Biochemist: A tyrosine sits among the strands of this target, a DUF4440 domain-containing protein from Verrucomicrobiota. How does the 79-residue minibinder meet it?

Target: MKLSLLTSLMIAGLATLAFGGTAETDLKAMTQQWLDAYVKGDAAALKTIEADDWSFIDSDGTVVNKAKDVKELEDKTFVCKSASASDVKVTALGDNNAFVTATIKMSGTYKGEAFTGEFRGVDVYAKKDGKWQAIYSQITKVGKEKE

Starting binder: DSDPALDMREAISYLARLLEKVADGEADLAEALRELEAFIRKYSDKYNKASDSESRRRYLRVLELYKSAYEYVKERAEQ

The two are predicted to dock like this:
């Protein structure tokens, strides 16, 4: 799959850069803000970033919702020691929807068990009333085809 | 169980393949528009028939993604 769809898009809107950022700029920043929130243990930031109906398919097929994501960060079920994104690509679908794909490297503990992992991920964002929020996420482990 | 994460996963899988074909110049854009219209009709029907606000919101998410993809492909077909 080509994850460089943004480079294939005709960026007709560059000449119309109006007041406010582009989806690419805003969502690359939001992706970084999301990773920073995990590393800082900042559950309040998650509540702002994730839409109330956000859902996430984890690498093992488990479905996670916003309440669980927030709770596990708050109660340290999940502790994120480090997180970084690379190869971050934004595909805008009109003004109000976008895909963000990235490679995420992360380390920490989950239920007290240490992990270090590399994942390919997609986040789907929707914009409402000028504000982007994540509505769906999915990750797959890099370097393993099956668990 | 039937939840919106699974509907969204299916939509993303389809759209990733479609957008790749569009970028490679291999997509039949008219066929793609017909397929997207079918998905839009399907999720419009699900949205209209859902009785609770959570299900309606979830179907709306998927519906709006397909609508946005429709406009993306339509722009390519016109240019």
């Amino acid at each position: 799959m080509k994850l460089s769809l943004l480079t294939s898009l005709m960026i007709a809107g560059l000449a119309t850069l109006a007041f406010g950022g582009t989806a690419e700029t805003d969502l690359k920043a939001m992706t970084q803000q999301w990773l920073d929130a995990y590393v800082k243990g900042d559950a309040a930031a998650l509540k702002t970033i994730e839409a109330d109906d956000w859902s996430f398919i984890d690498s093992d097929g488990t479905v996670v919702n916003k309440a669980k994501d927030v709770k596990e960060l708050e109660d340290k079920t999940f502790v994120c020691k480090s997180a970084s994104a690379s190869d971050v690509k934004v595909t805008a679908l009109g003004d109000n929807n976008a895909f963000v794909t990235a490679t995420i490297k992360m380390s920490g503990t989950y239920k007290g068990e240490a992990f270090t992992g590399e994942f390919r991920g997609v986040d789907v964002y929707a914009k409402k009333d000028g504000k982007w929020q994540a509505i769906y996420s999915q990750i797959t482990k890099v370097g393993k085809e099956k668990e | 169980d039937s939840d919106p994460a699974l509907d969204m996963r299916e939509a993303i899988s389809y759209l990733a393949r479609l957008l790749e074909k569009v970028a490679d110049g291999e997509a039949d854009l008219a066929e793609a528009l017909r397929e997207l219209e079918a998905f839009i009709r399907k999720y419009s029907d699900k949205y209209n028939k859902a009785s609770d606000s959570e299900s309606r919101r979830r179907y709306l998410r998927v519906l709006e993604l397909y609508k946005s993809a429709y406009e993306y492909v339509k722009e390519r077909a016109e240019q």

Structural biologist: That is target Tyr136, and Met8 and Ile12 of the binder's first helix rest against it. From the third helix, Arg61 forms a salt bridge with target Asp53, and Ser68 hydrogen-bonds to target Asn97. All structures and outcomes here are computed predictions, with nothing measured.

Biochemist: What happens with Arg9 to Leu and Glu64 to His in the binder?

Structural biologist: The pair is predicted to impair binding. Leucine meets target Ile57 and Gln138 as arginine does, and position 64 grazes target Asn97 either way. The contacts don't explain the decline, and the starting design stays.

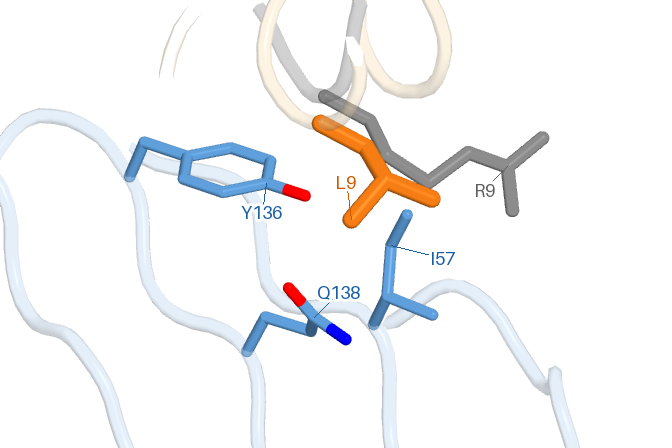
Arg9 to Leu near target Ile57, Tyr136 and Gln138, with the old side chain gray, the new one orange and target residues blue. Here and below, any dashes link polar atoms that lie close in one sampled model; the text counts only contacts that most of the models share.

Biochemist: And Ala16 to Val in the first helix, with Arg57 to Lys in the third?

Structural biologist: Computed binding goes up sharply. Ala16 has no steady partner, whereas valine reaches target Phe99 and Val122. Lys57 lies against target Asp53, like the arginine. Binder Leu19 and Tyr72 also gain target Thr91, while Arg9 leaves target Gln138. Valine plausibly fills a hydrophobic gap, though neither replacement is tested alone. Both carry forward in the best design so far.

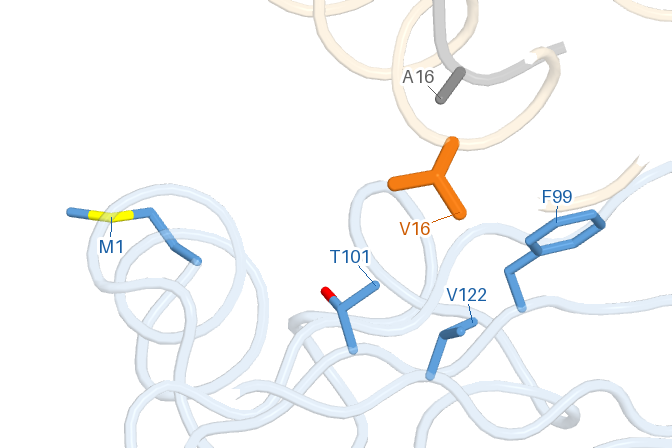
Ala16 to Val, with target Phe99, Thr101 and Val122.

Biochemist: On that background, what about Arg9 to Thr with Arg58 to His?

Structural biologist: This variant is expected to reduce affinity greatly. Position 9 trades packing against target Ile57 for a hydrogen bond to target Tyr136, and position 58 has no lasting contact either way. Binder Ile12 loses target Phe99, and Tyr72 loses target Thr91. Both variants replacing Arg9 fare worse, so its reach or charge may matter, but each includes another change.

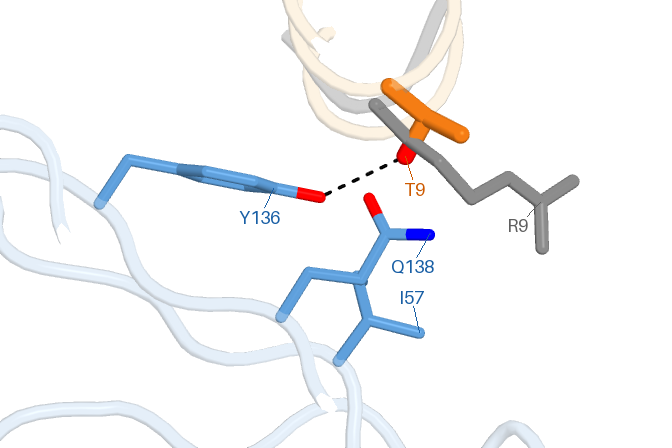
Arg9 to Thr, with target Ile57, Tyr136 and Gln138.

Biochemist: What does Asp3 to Tyr do, in the binder's opening loop?

Structural biologist: It is predicted to destabilize the complex. Aspartate brushes target Val63, while the aromatic ring finds no steady partner. Farther away, binder Val16 separates from target Val122 and Tyr72 from target Thr91, suggesting that this loop influences how the helices sit.

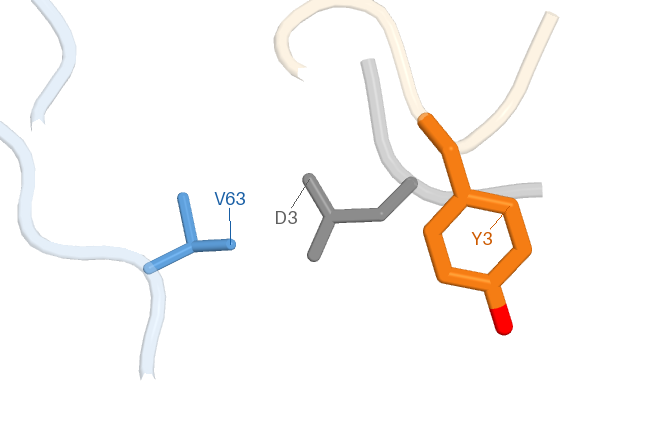
Asp3 to Tyr, with target Val63.

Biochemist: How about Asp3 to Asn together with Ala5 to Ser?

Structural biologist: Computed binding goes down. Asn3 keeps the faint touch on target Val63. Ala5, early in the first helix, nestles against target Ile57 and Val63, but serine only skims them and their neighbors. A hydroxyl may suit that nonpolar patch poorly. However, binder Val16 and Tyr72 lose the same contacts as with Tyr3, so removing Asp3 could also be responsible.

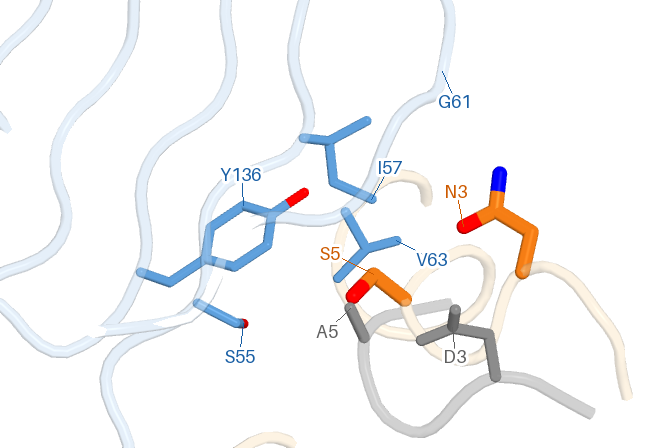
Ala5 to Ser and Asp3 to Asn, with target Ser55, Ile57, Val63 and Tyr136.

Biochemist: What about Leu15 to Phe, midway along the first helix?

Structural biologist: That is predicted to impair binding severely. Leucine contacts target Phe99, and phenylalanine adds target Leu93. Yet binder Ile12 loses target Phe99 and Val122, and Leu19 loses target Thr91. The bulkier ring seems to gain its contact at its neighbors' expense.

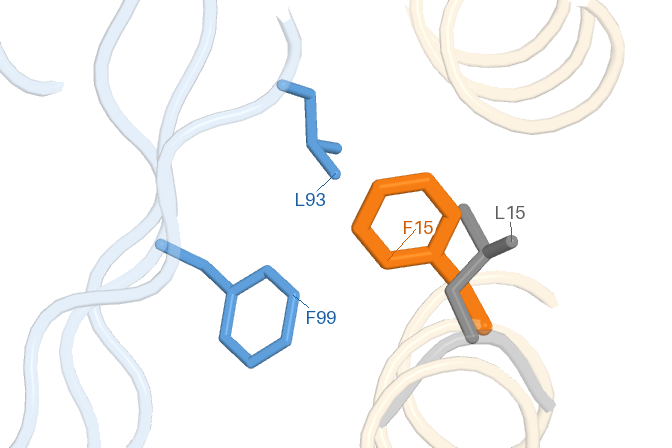
Leu15 to Phe, with target Leu93 and Phe99.

Biochemist: And Leu15 to Ala, with Tyr72 to Val in the third helix?

Structural biologist: Computed binding falls steeply. Ala15 hardly reaches target Phe99, where leucine packs. Val72 keeps the tyrosine's contact with target Leu93 but loses target Thr91, as does binder Leu19. Shrinking both side chains probably leaves this patch underfilled, though their shares can't be separated.

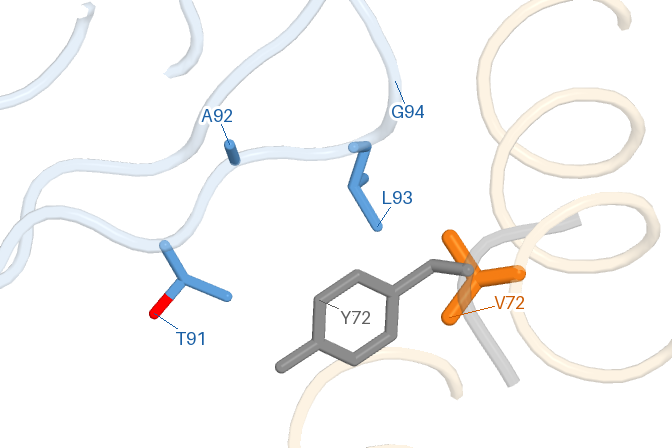
Tyr72 to Val, with target Thr91, Ala92, Leu93 and Gly94.

Biochemist: How does Glu64 to Tyr fare, also in the third helix?

Structural biologist: It is expected to reduce affinity. Either side chain merely grazes target Asn97. Binder Arg61 gains packing against target Asp53, but Val16 loses target Val122, and Leu19 and Tyr72 both lose target Thr91. The ring apparently unsettles existing packing while adding little of its own.

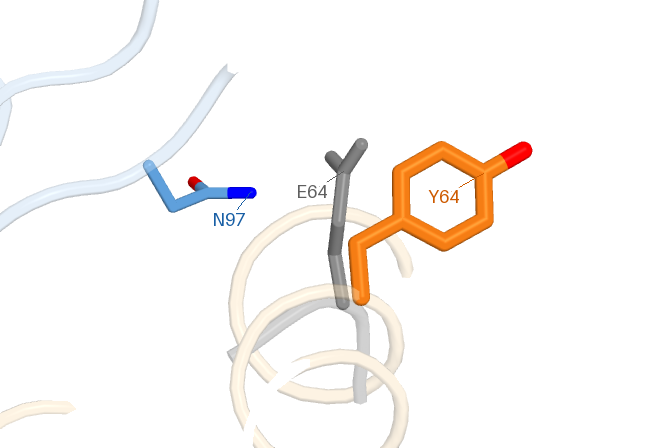
Glu64 to Tyr, with target Asn97.

Biochemist: What happens with Ile12 to Arg in the first helix?

Structural biologist: The replacement is predicted to destabilize the complex greatly. Ile12 covers target Phe99, Val122, Val124 and Tyr136. Arginine retains Val122 and Tyr136 and hydrogen-bonds to target Gln138, while binder Lys57 leaves target Asp53. The new bond probably cannot repay the lost packing and the cost of placing a charge on a hydrophobic surface.

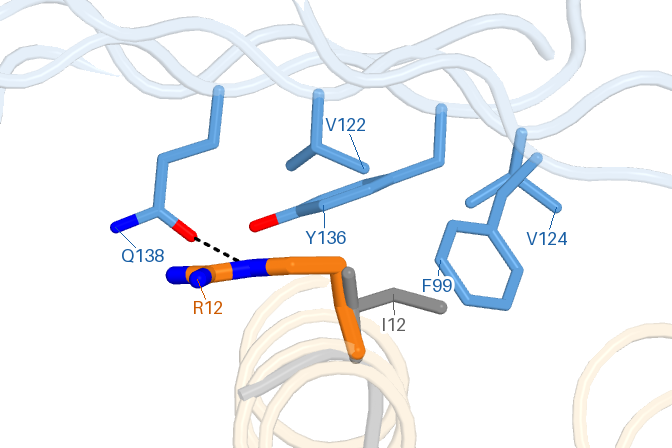
Ile12 to Arg, with target Phe99, Val122, Val124, Tyr136 and Gln138.

Biochemist: What if Asp3 to Asn and Leu15 to Phe come together?

Structural biologist: They are predicted to impair binding. Position 3 loses its light touch on target Val63, Phe15 again adds target Leu93, and the binder shifts. Its Arg9 hydrogen-bonds to the backbone of target Asp58, and its Glu20 meets target Phe99. Binder Ile12 exchanges target Phe99, Val122 and Val124 for Gln138, which fits the idea that Phe15 disrupts nearby hydrophobic packing.

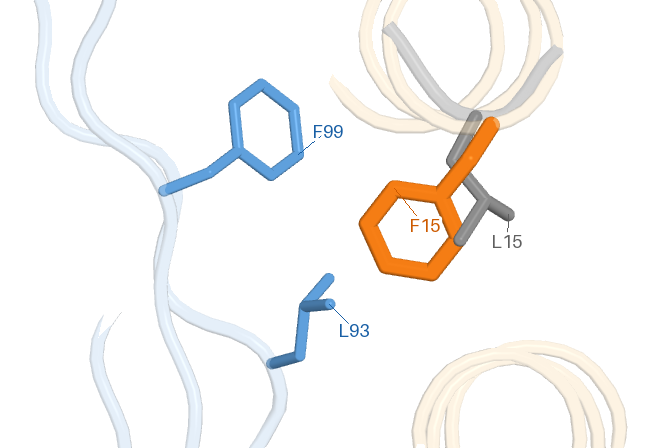
Leu15 to Phe, shown beside target Leu93 and Phe99.

Biochemist: And Glu20 to Ile in the first helix, with Asp52 to Glu in a loop?

Structural biologist: This pair is expected to enhance affinity. Glu20 has no steady contact in the best design so far, whereas isoleucine settles onto target Phe99 and Thr101. Position 52 stays out of the interface. The binder repositions: Arg9 gains target Val63 and Arg61 packs against target Asp53, while Met8 loses target Tyr136 and Ile12 loses target Phe99 and Val122. Extending the nonpolar face at position 20 is the likelier cause, though it isn't isolated. Both replacements are kept.

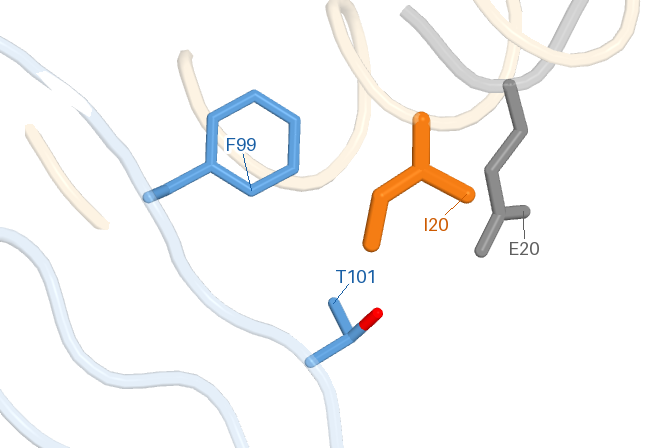
Glu20 to Ile, with target Phe99 and Thr101.

Biochemist: From there, what do Ile12 to Lys and Arg58 to Ala do?

Structural biologist: Computed binding goes down. Lys12 keeps target Tyr136, forms a salt bridge with target Asp53 and hydrogen-bonds to the backbone of target Ile135, but gives up isoleucine's contact with target Val124. Ala58 loses the arginine's glancing touch on Asp53. Polar bonds again seem a poor trade for nonpolar packing at position 12, although Ala58 may contribute.

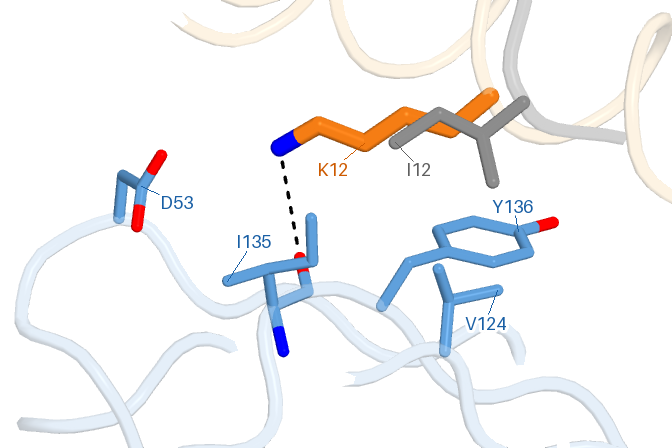
Ile12 to Lys, with target Asp53, Val124, Ile135 and Tyr136.

Biochemist: What about Glu10 to Leu?

Structural biologist: Predicted binding is essentially unchanged. Although this position is in the first helix, neither side chain engages the target, so the added hydrophobic surface presumably has nothing to cover. Glu10 stays.

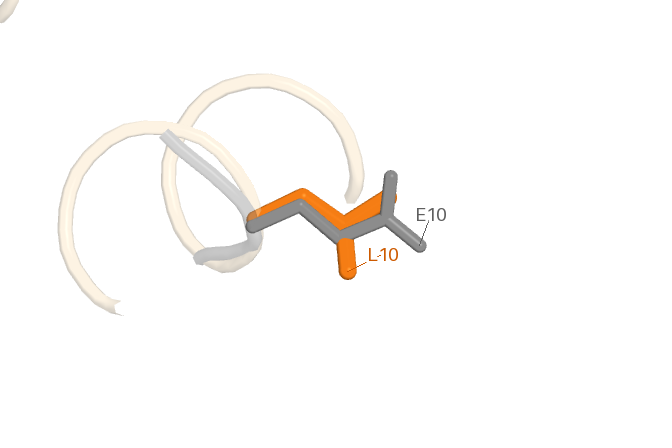
Glu10 to Leu, with no target residue close enough to be drawn.

Biochemist: And Met8 to Leu with Ile20 to Leu?

Structural biologist: Together they are predicted to destabilize the complex. Leu8 rests against target Asp53, which methionine only brushes, but Leu20 scarcely reaches target Phe99 and Thr101. Isoleucine branches closer to the backbone than leucine, and that shape may fit here better. The change at position 8 could matter too.

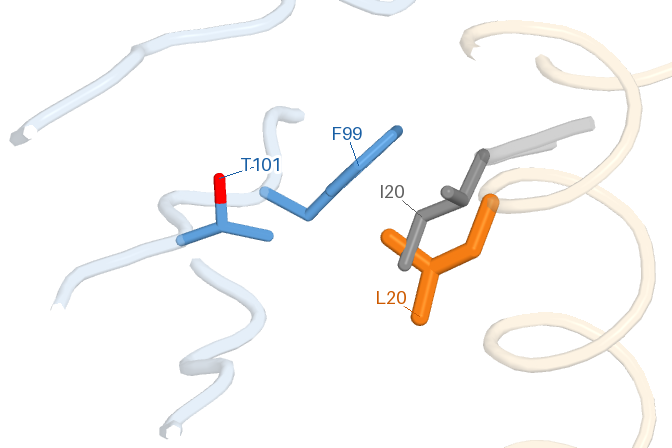
Ile20 to Leu, with target Phe99 and Thr101.

Biochemist: How do Met8 to Ala and Ser13 to Ala compare with the best design so far?

Structural biologist: Computed binding holds about level. Ala8 gives up faint contacts with target Asp53 and Ile135, while Ala13 sits against target Tyr136 more closely than serine. Binder Arg9 also gains Tyr136, but Ile12 loses target Val124 and Arg61 its packing with target Asp53. Gains and losses may cancel, and neither replacement is kept.

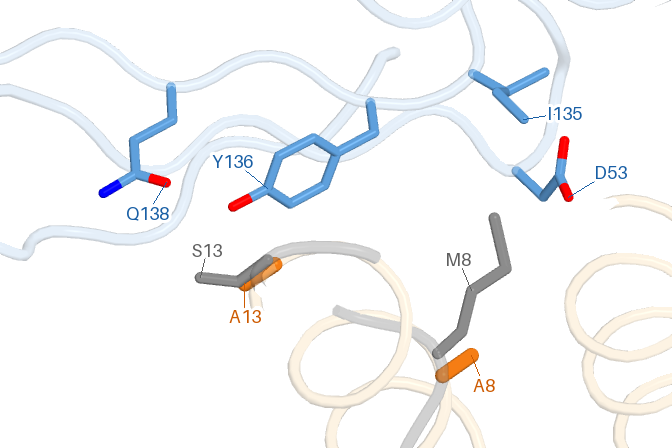
Ser13 to Ala and Met8 to Ala, with target Asp53, Ile135, Tyr136 and Gln138.

Biochemist: What does Ala23 to Val do, toward the end of the first helix?

Structural biologist: It is predicted to improve binding. Alanine grazes target Lys89, and valine also brushes target Thr91 and Phe99. These contacts are all light, so better coverage of the interface's edge is only a tentative explanation. Val23 carries forward.

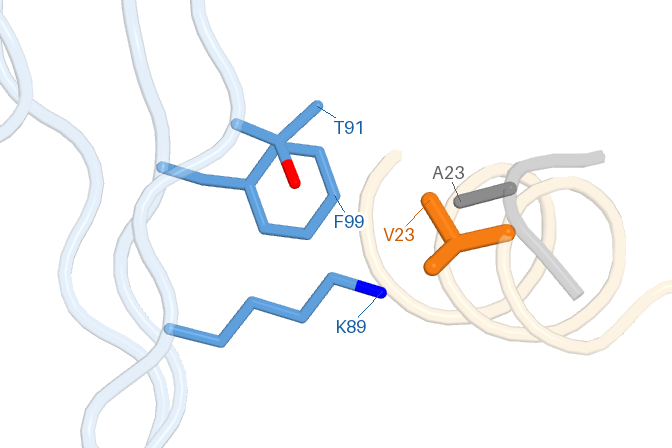
Ala23 to Val, with target Lys89, Thr91 and Phe99.

Biochemist: And Ile12 to Trp with Arg58 to Tyr?

Structural biologist: That variant is expected to reduce affinity sharply. Tryptophan keeps target Tyr136 but swaps target Val124 for Ile135, and binder Val16 gains Tyr136. Arg58 by now lies against target Asp53, which Tyr58 only skims. The indole may be too bulky for isoleucine's place, and removing a positive charge near Asp53 may add to the cost.

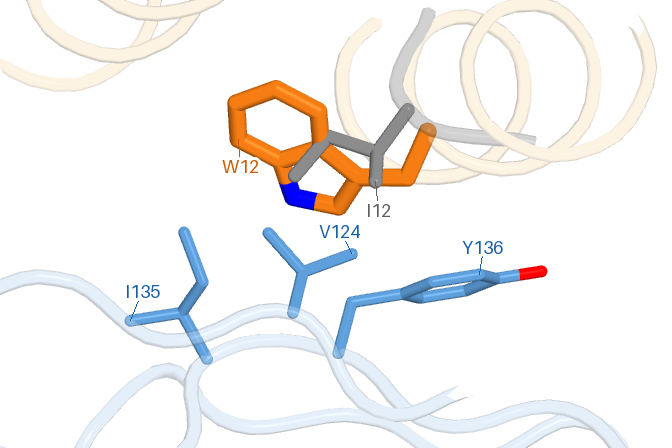
Ile12 to Trp, with target Val124, Ile135 and Tyr136.

Biochemist: Which design comes out best overall?

Structural biologist: The one combining Ala16 to Val, Glu20 to Ile, Ala23 to Val, Asp52 to Glu and Arg57 to Lys. It is predicted to bind far better than the start, and its interface is modelled with confidence.

Final binder: DSDPALDMREAISYLVRLLIKVVDGEADLAEALRELEAFIRKYSDKYNKASESESRKRYLRVLELYKSAYEYVKERAEQ

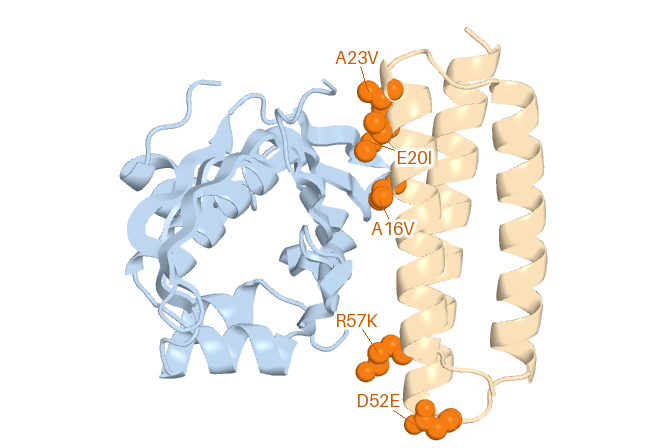
The whole final complex, with the target pale blue, the binder pale orange and side chains that differ from the start as orange spheres.

Biochemist: So what does this target want from a binder?

Structural biologist: The predictions favor a stripe of medium-sized aliphatic side chains along the first helix. Ile12 meets target Val124 and Tyr136, Val16 meets target Val122, Leu19 meets target Leu93 and Phe99, and Ile20 meets target Thr101, with Val23 at the edge. At the other end, the binder's long Arg9 lies across target Ile57, Val63 and Tyr136.

The third helix supplies positive charge near target Asp53 through Arg58 and Arg61, a hydrogen bond from Ser68 to target Asn97, and packing from Leu65 against target Val124 and from Tyr72 against target Thr91 and Leu93. Binder positions 19, 61, 65 and 68 are never varied, so their roles rest on modelled contacts alone.

The predictions also favor keeping the binder's Asp3 and Leu15, and avoiding a positive charge or a large ring at position 12. New hydrogen bonds do not appear to make up for lost packing, and extra hydrophobic surface seems useful only where it reaches the target's strands without displacing its neighbors.